# Nanobody mutants against an OsmC family protein

The target is an OsmC family protein from Candidatus Bathyarchaeota archaeon.

Target sequence: MKKTGPASYHAETPSGTVTFGGGSPSPMDTVAASLGACLAISISKTLGVMRQKLDDIEIRLSFERKEEEPKIFEYFNIHLILRGEALSPAKVEKALHMSEESICPVSVILGLSGAQMRTTFAIENKTVS

Starting nanobody, numbered sequentially along the chain: QVQLVESGGGLVQAGGSLRLSCAASGSTYTINIFGWYRQAPGKQRDFLAVIWSGGPTDYADSVKGRFTISRDNAKNTAYLQMNSLKVEDTAVYYCAALRFHYGFNEYWGQGTQVTVSS

Computed backbone of the complex, before any changes:
């Protein structure tokens, strides 16, 4: 960990550097962003296994913390926008559920801590070829 | 490094049954997702079935009711029970595995031939 400015830190990981403070995301924001990334990856890969043609996935994520110290996560609000060709809502719902409950380790870890996931999705299938 | 070995393929008469196995080696961790696929000559590889480590499954419409995917987590092995086989089921059958370990890692077997004779 190296200090690079007022309250600015960076960490080296096996896959790259992460920066905190000094206008960068807070540690809690970074945990939430990790959840979003993990879900996007796991859902995309799962849909690929099910031969669903996913072109893009956007995740809009917000969170609420408990009032009692140390104010750990209480709720995550997760909205997914899936863009592709002939995506099946039933298969998307299955992939999302399985990713959230068992495939995405970040989601599993946060669920074990007591945080609740409030997840919704919308499908934007490609119009006219 | 995970390696998948399919077995159980061969020649079978139409209306018969065959059970394929896919053993995952090189991993002490449970495989998150197993899938079965097939490829007939000159065609694209078709999805058949998928099973998650917790037991839930999903199937292609073309094989629902005839094929059943299952798994033994202790052996890191998936199975495909194929009943009421038709000549049209003739193909090379492939197993795939997906594991979350520093991102998603996807592994494919080399395939096993299934030939259904009339």
């Amino acid at each position: 960990m190296k200090k690079t400015g007022p309250a600015s830190y960076h960490a080296e990981t096996p896959s790259g550097t992460v920066t905190f403070g000094g206008g960068s995301p807070s540690p809690m924001d970074t945990v939430a962003a990790s959840l979003g990334a993990c879900l996007a990856i796991s859902i995309s890969k799962t849909l690929g296994v099910m031969r669903q043609k996913l072109d893009d996935i956007e995740i809009r994520l917000s969170f609420e913390r408990k009032e009692e110290e140390p104010k750990i996560f209480e709720y995550f609000n997760i909205h997914l926008i899936l863009r592709g060709e002939a995506l099946s809502p039933a298969k998307v719902e299955k992939a999302l559920h399985m990713s959230e409950e068992s495939i995405c380790p970040v989601s599993v870890i946060l669920g074990l801590s007591g945080a609740q996931m409030r997840t919704t999705f919308a499908i934007e299938n490609k119009t006219v070829s | 490094q995970v390696q998948l070995v399919e077995s159980g393929g061969g020649l079978v008469q139409a209306g018969g049954s065959l059970r394929l196995s896919c053993a995952a080696s090189g991993s002490t961790y449970t495989i998150n997702i197993f899938g079965w696929y097939r490829q007939a000559p000159g065609k694209q590889r078709d999805f058949l079935a998928v099973i998650w480590s917790g037991g839930p499954t999903d199937y292609a419409d073309s094989v629902k009711g005839r094929f059943t995917i299952s798994r033994d987590n202790a052996k890191n092995t998936a199975y495909l029970q194929m009943n009421s086989l038709k000549v049209e089921d003739t193909a090379v059958y492939y197993c795939a595995a997906l594991r979350f370990h520093y991102g998603f890692n996807e592994y494919w077997g080399q395939g096993t031939q299934v030939t259904v004779s009339s």

All structures and binding effects described here are computed, and none has been measured.

## 1. Asp58Met

The binder's Asp58, in CDR2, forms a salt bridge with target Lys91 and rests against Met50. With Asp58Met, predicted affinity falls, and the starting design remains the running best. The mutant cannot be placed reliably on the target. Methionine has no charge to pair with lysine, and the starting interface may depend on that pairing.

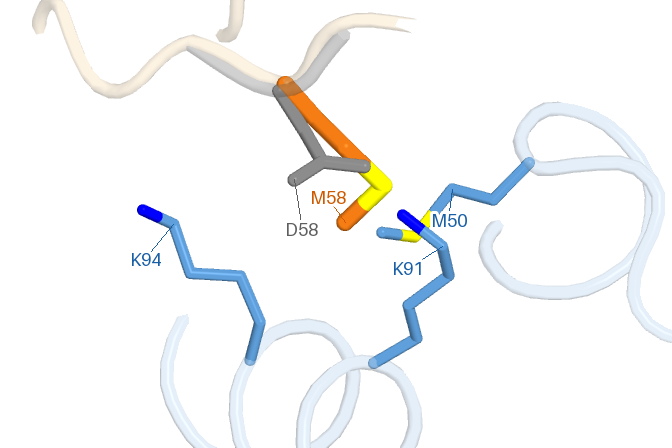
Asp58Met overlaid on the earlier pose near target Met50, Lys91 and Lys94, with the old side chain gray, the new one orange and target residues blue. Dashes in these pictures mark polar contacts in a single prediction; the text follows the consensus of the predictions, so the two can differ.

## 2. Asp58Lys

Asp58Lys reverses the charge that faces target Lys91. It should make binding weaker, so it is dropped. No dependable pose emerges, plausibly because the salt bridge gives way to repulsion from target Lys91 and nearby Lys94.

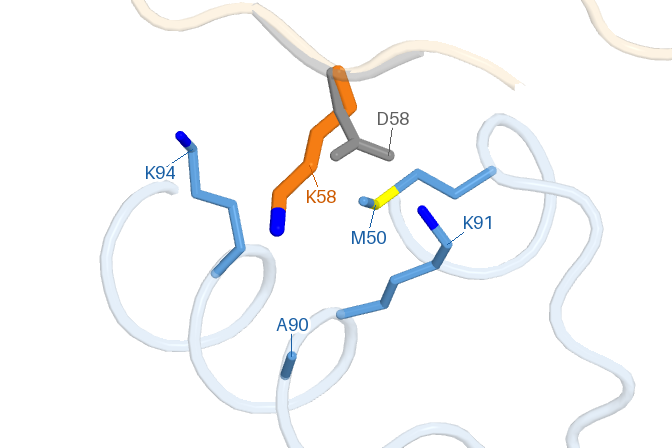
Asp58Lys overlaid on the earlier pose beside target Met50, Lys91 and Lys94.

## 3. Asn32Asp, Ile33Val, Leu98Asn, Phe104Leu

In CDR1, Asn32 and Ile33 touch target Ile103, and Ile33 also meets Thr46. In CDR3, Leu98 lies against target Lys45 and Val49, and Phe104 covers Ile41, Ser42, Lys45 and Ile103. This mutant's modelled grip is looser than before, and it is set aside. Its position is uncertain, but smaller or more polar side chains probably cover this largely nonpolar patch less well.

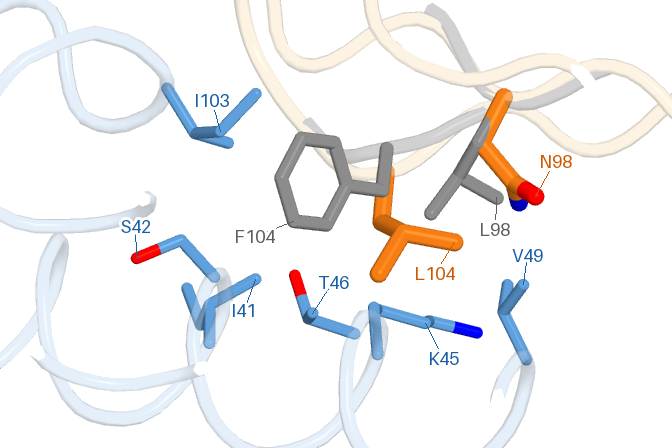
Phe104Leu and Leu98Asn on the earlier pose, with target Ile41, Lys45, Val49 and Ile103.

## 4. Asn32Ser, Ile33His, Phe100Val, Phe104Ile

Asn32, Ile33 and Phe104 all border target Ile103, while Phe100, in CDR3, reaches target Cys38 and Pro105. Predicted affinity drops with these mutations, and none is kept. The binding geometry is unresolved. Losing both CDR3 rings may cost packing, though the CDR1 changes could also be responsible.

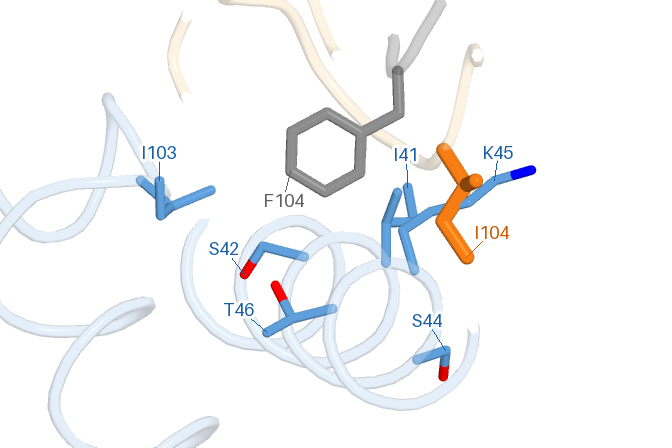
Phe104Ile superimposed on the earlier pose among target Ile41, Ser42, Lys45 and Ile103.

## 5. Trp52Leu, Pro56Tyr, Leu98Tyr, Phe104Ile

Trp52, in CDR2, spans target Thr46, Met50, Lys94, Met98 and Ile103, and Pro56 touches the same Met98. The binder's Leu98 and Phe104 flank target Lys45. These mutations should weaken binding, leaving the running best unchanged. With no trustworthy pose, one can only suggest that leucine and isoleucine fit poorly where flat rings sat.

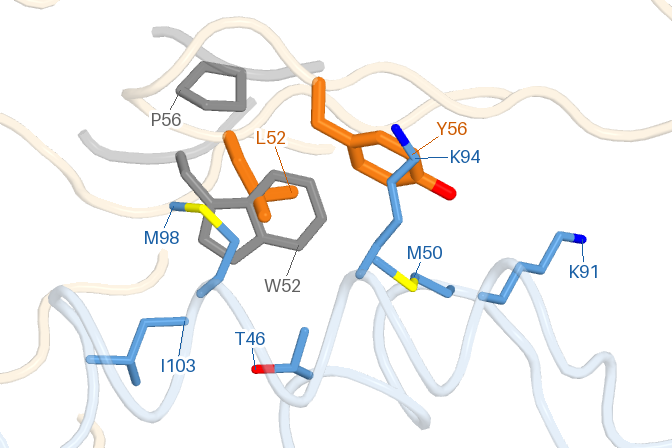
Trp52Leu and Pro56Tyr with target Thr46, Met50, Lys94 and Met98.

## 6. Val50Arg, Pro56Leu, Tyr59Arg, Phe104Leu

In CDR2, Val50 grazes target Val49 and Met50, Pro56 meets Met98, and Tyr59 brushes Lys91. The binder's Phe104 lies across the target's Ser42 and Lys45. The computed grip loosens, and the mutant is discarded. It finds no convincing placement, perhaps because the arginines bring positive charge toward target Arg51 and Lys91.

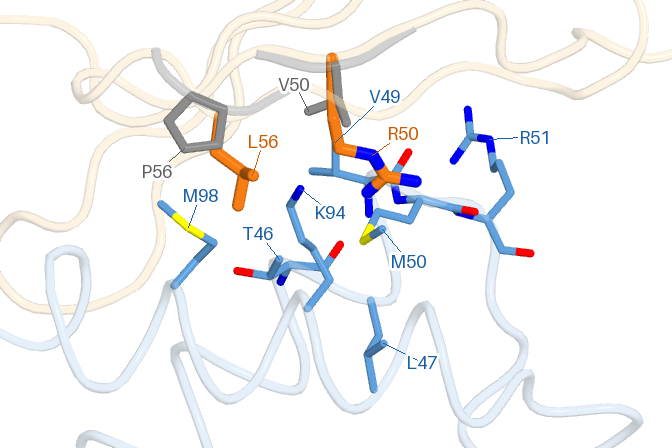
Pro56Leu and Val50Arg on the earlier pose near target Val49, Met50, Arg51 and Met98.

## 7. Ile33Thr, Val50Met, Leu98Asp, Phe100Gly

Ile33 contacts target Thr46 and Ile103, Val50 skims Val49 and Met50, Leu98 meets Lys45 and Val49, and Phe100 touches Cys38 and Pro105. Predicted affinity declines, so the starting design stays. The new contacts cannot be assigned. Threonine, aspartate and glycine all remove nonpolar surface, a likely cost even if Asp98 could approach target Lys45.

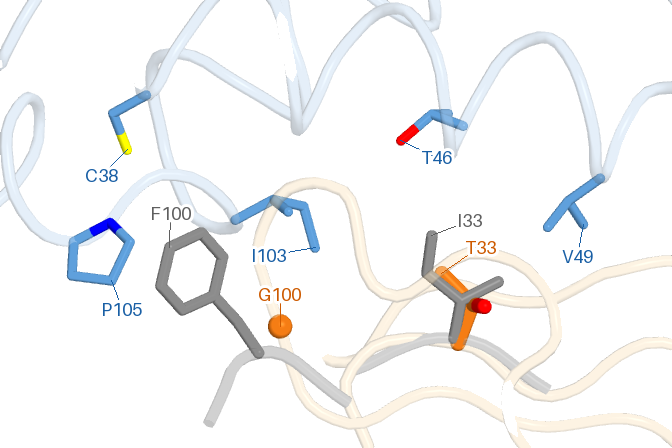
Ile33Thr and Phe100Gly overlaid on the earlier pose with target Cys38, Thr46, Ile103 and Pro105.

## 8. Trp52Met, Phe104Tyr

Trp52 sits between the target helices bearing Met50 and Met98, and Phe104 rests on target Ile41, Ser42, Lys45 and Ile103. Binding should be weaker with this pair, which is not retained. The pose is doubtful. Flexible methionine may be a poor substitute for a ring, or tyrosine's hydroxyl may lack room or a partner.

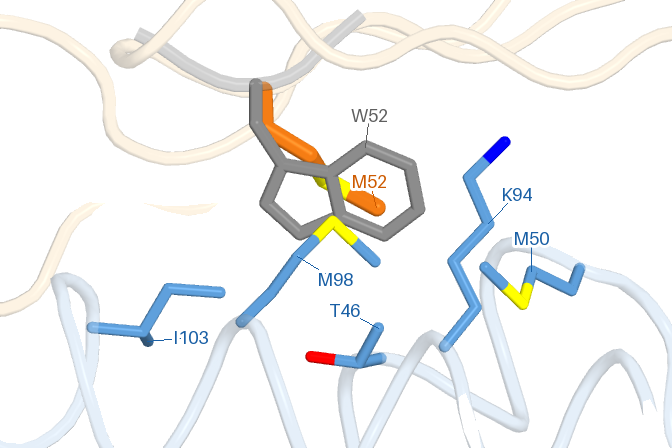
Trp52Met among target Thr46, Met50, Lys94, Met98 and Ile103.

## 9. Asn32Phe, Pro56Gln, Phe100Val, Phe104Trp

Asn32 touches target Ile103, Pro56 touches Met98, Phe100 reaches Cys38 and Pro105, and Phe104 adjoins Ile41 and Lys45. This mutant's predicted hold is looser, and it goes no further. No clear binding mode appears. Rearranging aromatic bulk around target Ile103 may spoil the fit, but no single mutation can be blamed.

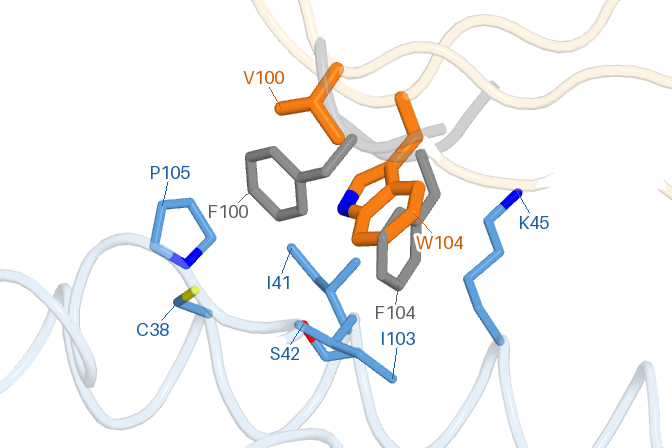
Phe104Trp and Phe100Val with target Cys38, Ile41, Lys45, Ile103 and Pro105.

## 10. Val50Met, Thr57Asp, Phe100Ile, Phe104Gln

Val50 lightly contacts target Val49 and Met50, and the backbone of Thr57, in CDR2, hydrogen-bonds to target Lys94. Phe100 and Phe104 cover the target from Cys38 to Lys45. Computed affinity falls, and the running best is unchanged. The complex is again ill-defined, and any attraction between Asp57 and the target's lysines apparently fails to offset the other changes.

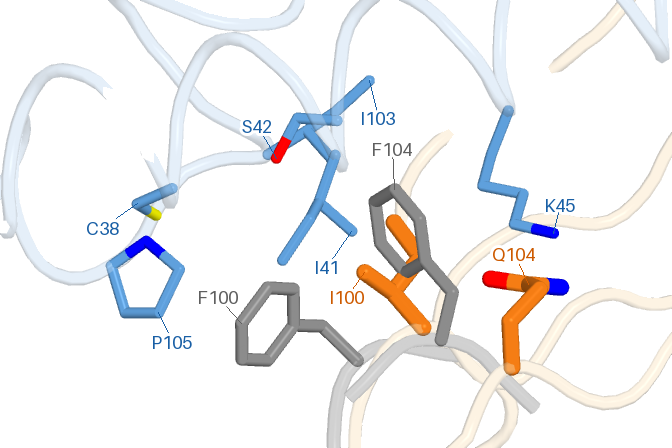
Phe100Ile and Phe104Gln beside target Cys38, Ile41, Ser42, Lys45 and Pro105.

## 11. Pro56Ser

The binder's Pro56 rests against target Met98. Pro56Ser should make binding tighter, and this mutant becomes the running best. Ser56 keeps the Met98 contact and adds a hydrogen bond to target Lys94. The gain belongs to this mutation alone, probably because a small polar side chain can engage the lysine without crowding the helix.

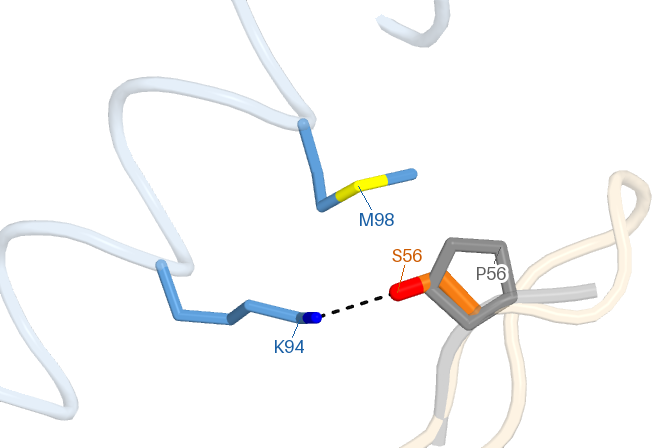
Pro56Ser next to target Lys94 and Met98.

## 12. Ile33Phe, Ser56Thr, Leu98Asp, Phe104Arg

In the running best, Ile33 touches target Ile103, Ser56 engages Lys94 and Met98, Leu98 meets Lys45, and Phe104 covers Ile41, Ser42, Lys45 and Ile103. The modelled grip is far looser, so Pro56Ser is carried forward alone. The mutant has no credible pose. Arginine beside target Lys45 is one suspect, as is the loss of nonpolar CDR3 surface.

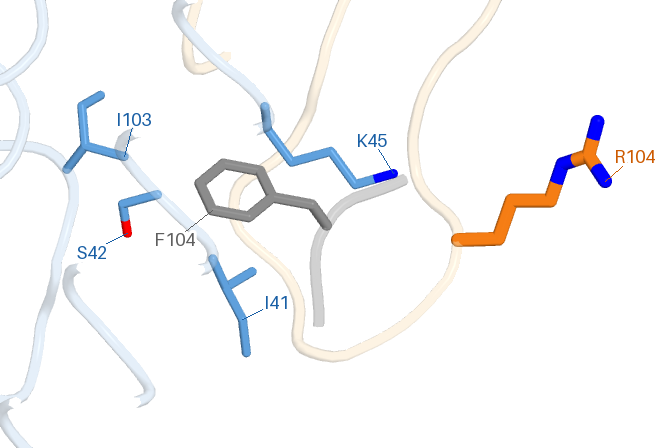
Phe104Arg placed on the earlier pose against target Ile41, Ser42, Lys45 and Ile103.

## 13. Trp52Phe, Leu98Phe

Trp52 contacts target Thr46, Met50, Lys94, Met98 and Ile103, while the binder's Leu98 touches target Lys45. Predicted affinity rises sharply with this pair, giving a new running best.

Phe52 keeps the tryptophan's contacts except target Met50, and Phe98 settles on target Val49. Their neighbors shift too. Ile33 moves from target Ile103 to Val49, Phe100 trades target Pro105 for Lys45 and Ile103, and Phe104 leaves target Ile41. A smaller ring at 52 and a larger side chain at 98 may let the loops seat better on the helix, although the two effects cannot be separated.

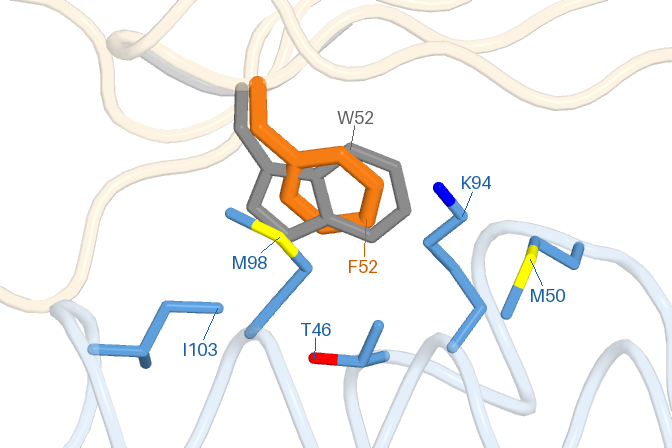
Trp52Phe with target Thr46, Met50, Lys94, Met98 and Ile103.

## 14. Ile33Val, Ser53Lys, Gly54Asn, Phe98Leu

Ile33 and Phe98 both lie against target Val49, whereas Ser53 and Gly54, in CDR2, make no lasting contact. These mutations should make binding much weaker, and they are not kept.

Val33 shifts to target Ile103, and Leu98 touches target Lys45 and Val49. Framework Tyr37 now packs against target Val49, but Phe100 loses target Lys45. Lys53 stays clear of the target, and Asn54 only grazes its Met98. Shrinking positions 33 and 98 plausibly undoes the improved seating, though the CDR2 changes may contribute.

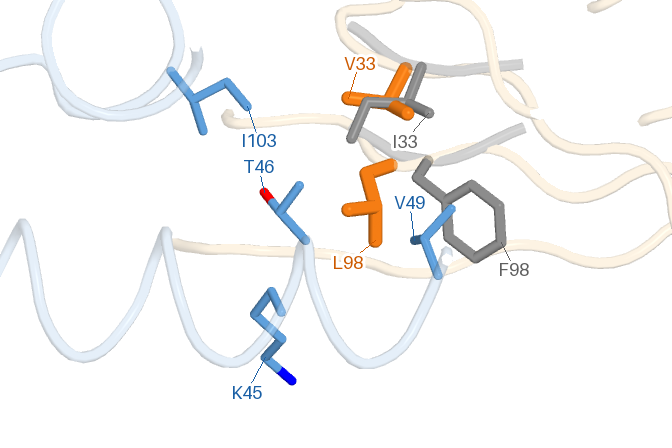
Phe98Leu and Ile33Val near target Lys45, Thr46, Val49 and Ile103.

## 15. Asn32His, Thr57Gln, Asp58Met, His101Gly

Asn32 and CDR3's His101 have no steady contacts in the running best. Thr57 hydrogen-bonds through its backbone to target Lys94, and Asp58 touches target Met50 and pairs with Lys91. The predicted grip is tighter than before, and this mutant becomes the running best.

Met58 lies against target Met50, Lys91 and Lys94, and framework Phe47 gains contact with that Lys91. Gln57 only brushes target Lys94, while His32 and Gly101 stay off the target. Val50 loses target Val49, and Tyr59 loses a backbone hydrogen bond to target Lys91. Packing along the lysines' nonpolar stems may compensate for the lost polar bonds. Asp58Met alone is unfavorable in the starting design, so either its effect depends on its surroundings or the other mutations supply the gain.

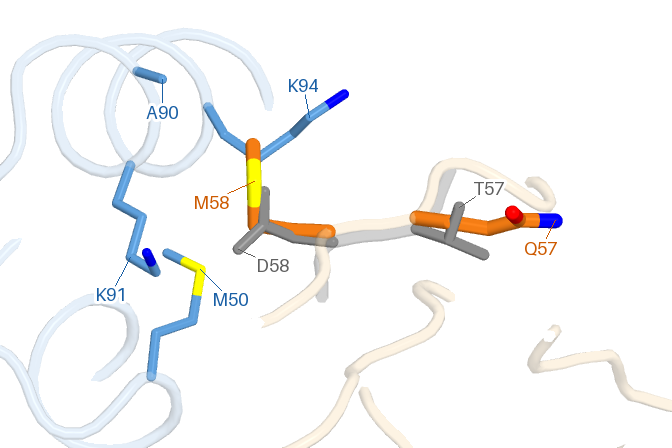
Asp58Met and Thr57Gln beside target Met50, Ala90, Lys91 and Lys94.

## 16. Ile33Val, Gln57Thr, Met58Asp, Phe98Leu

Ile33 and Phe98 contact target Val49, Gln57 skims Lys94, and Met58 touches Met50, Lys91 and Lys94. Predicted affinity falls steeply, and the running best stands.

Thr57 regains its backbone bond to target Lys94, and Asp58 its salt bridge with target Lys91. Val33 makes only glancing contact with target Val49 and Ile103, and Leu98 meets target Lys45 and Val49. Tyr37 and Val50 pick up target Val49, while Phe104 moves from it to target Ile41, and Phe47 loses target Lys91. The restored polar bonds do not rescue the mutant. It shares Ile33Val and Phe98Leu with mutant 14, which points to that pair without isolating either mutation.

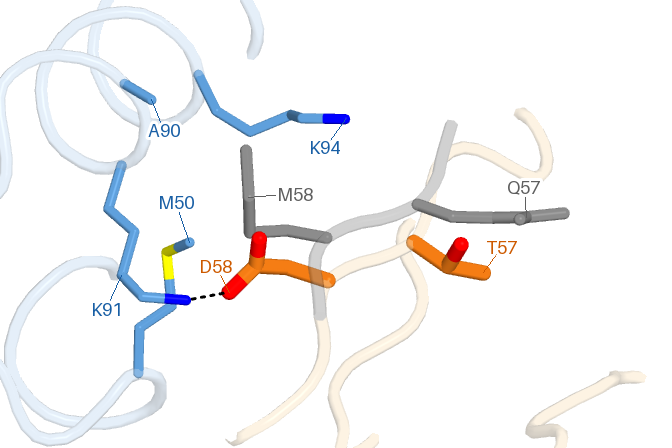
Met58Asp and Gln57Thr with target Met50, Ala90, Lys91 and Lys94.

## The overall best design

Mutant 15 is the best, carrying Asn32His, Trp52Phe, Pro56Ser, Thr57Gln, Asp58Met, Leu98Phe and His101Gly. It is predicted to bind far better than the starting design, with moderate confidence in the modelled interface.

Final sequence: QVQLVESGGGLVQAGGSLRLSCAASGSTYTIHIFGWYRQAPGKQRDFLAVIFSGGSQMYADSVKGRFTISRDNAKNTAYLQMNSLKVEDTAVYYCAAFRFGYGFNEYWGQGTQVTVSS

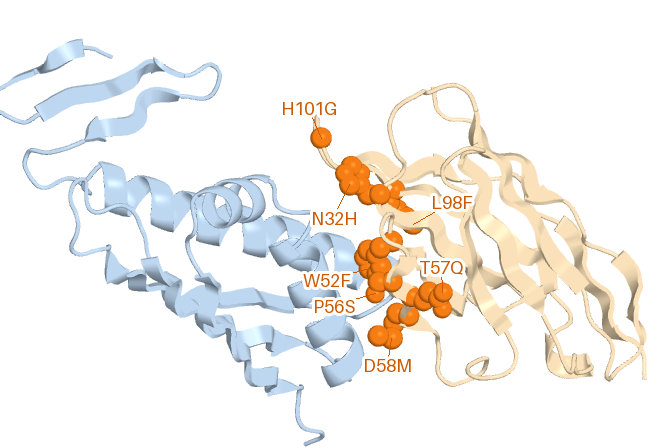
The final complex, with the target pale blue, the binder pale orange and side chains that differ from the start as orange spheres.

## What the predictions favor

The predictions favor nonpolar cover over the target helix bearing Lys45, Thr46, Val49 and Met50. The binder's Ile33 and Phe98 meet target Val49, Phe100 spans Lys45 and Ile103, and Phe104 spans Lys45 and Val49. Framework Tyr37 hydrogen-bonds to the backbone of target Val49 and joins Phe47 against Arg51, while the binder's Val50 and Phe47 touch target Met50.

Toward the target helix bearing Lys91, Lys94 and Met98, the favored binder has a compact aromatic ring at 52 and a small hydrogen-bonding side chain at 56. Ser56 is the only gain traced to a single mutation. Position 58 can offer aspartate for a salt bridge or, in the later design, methionine for packing.

The predictions discourage positive charge facing the target's lysines, nonaromatic residues at binder position 52, and shrinking 33 and 98 together. Every mutant that replaces Phe100 or Phe104 also fares worse, though always alongside other mutations, so keeping both rings is the cautious choice.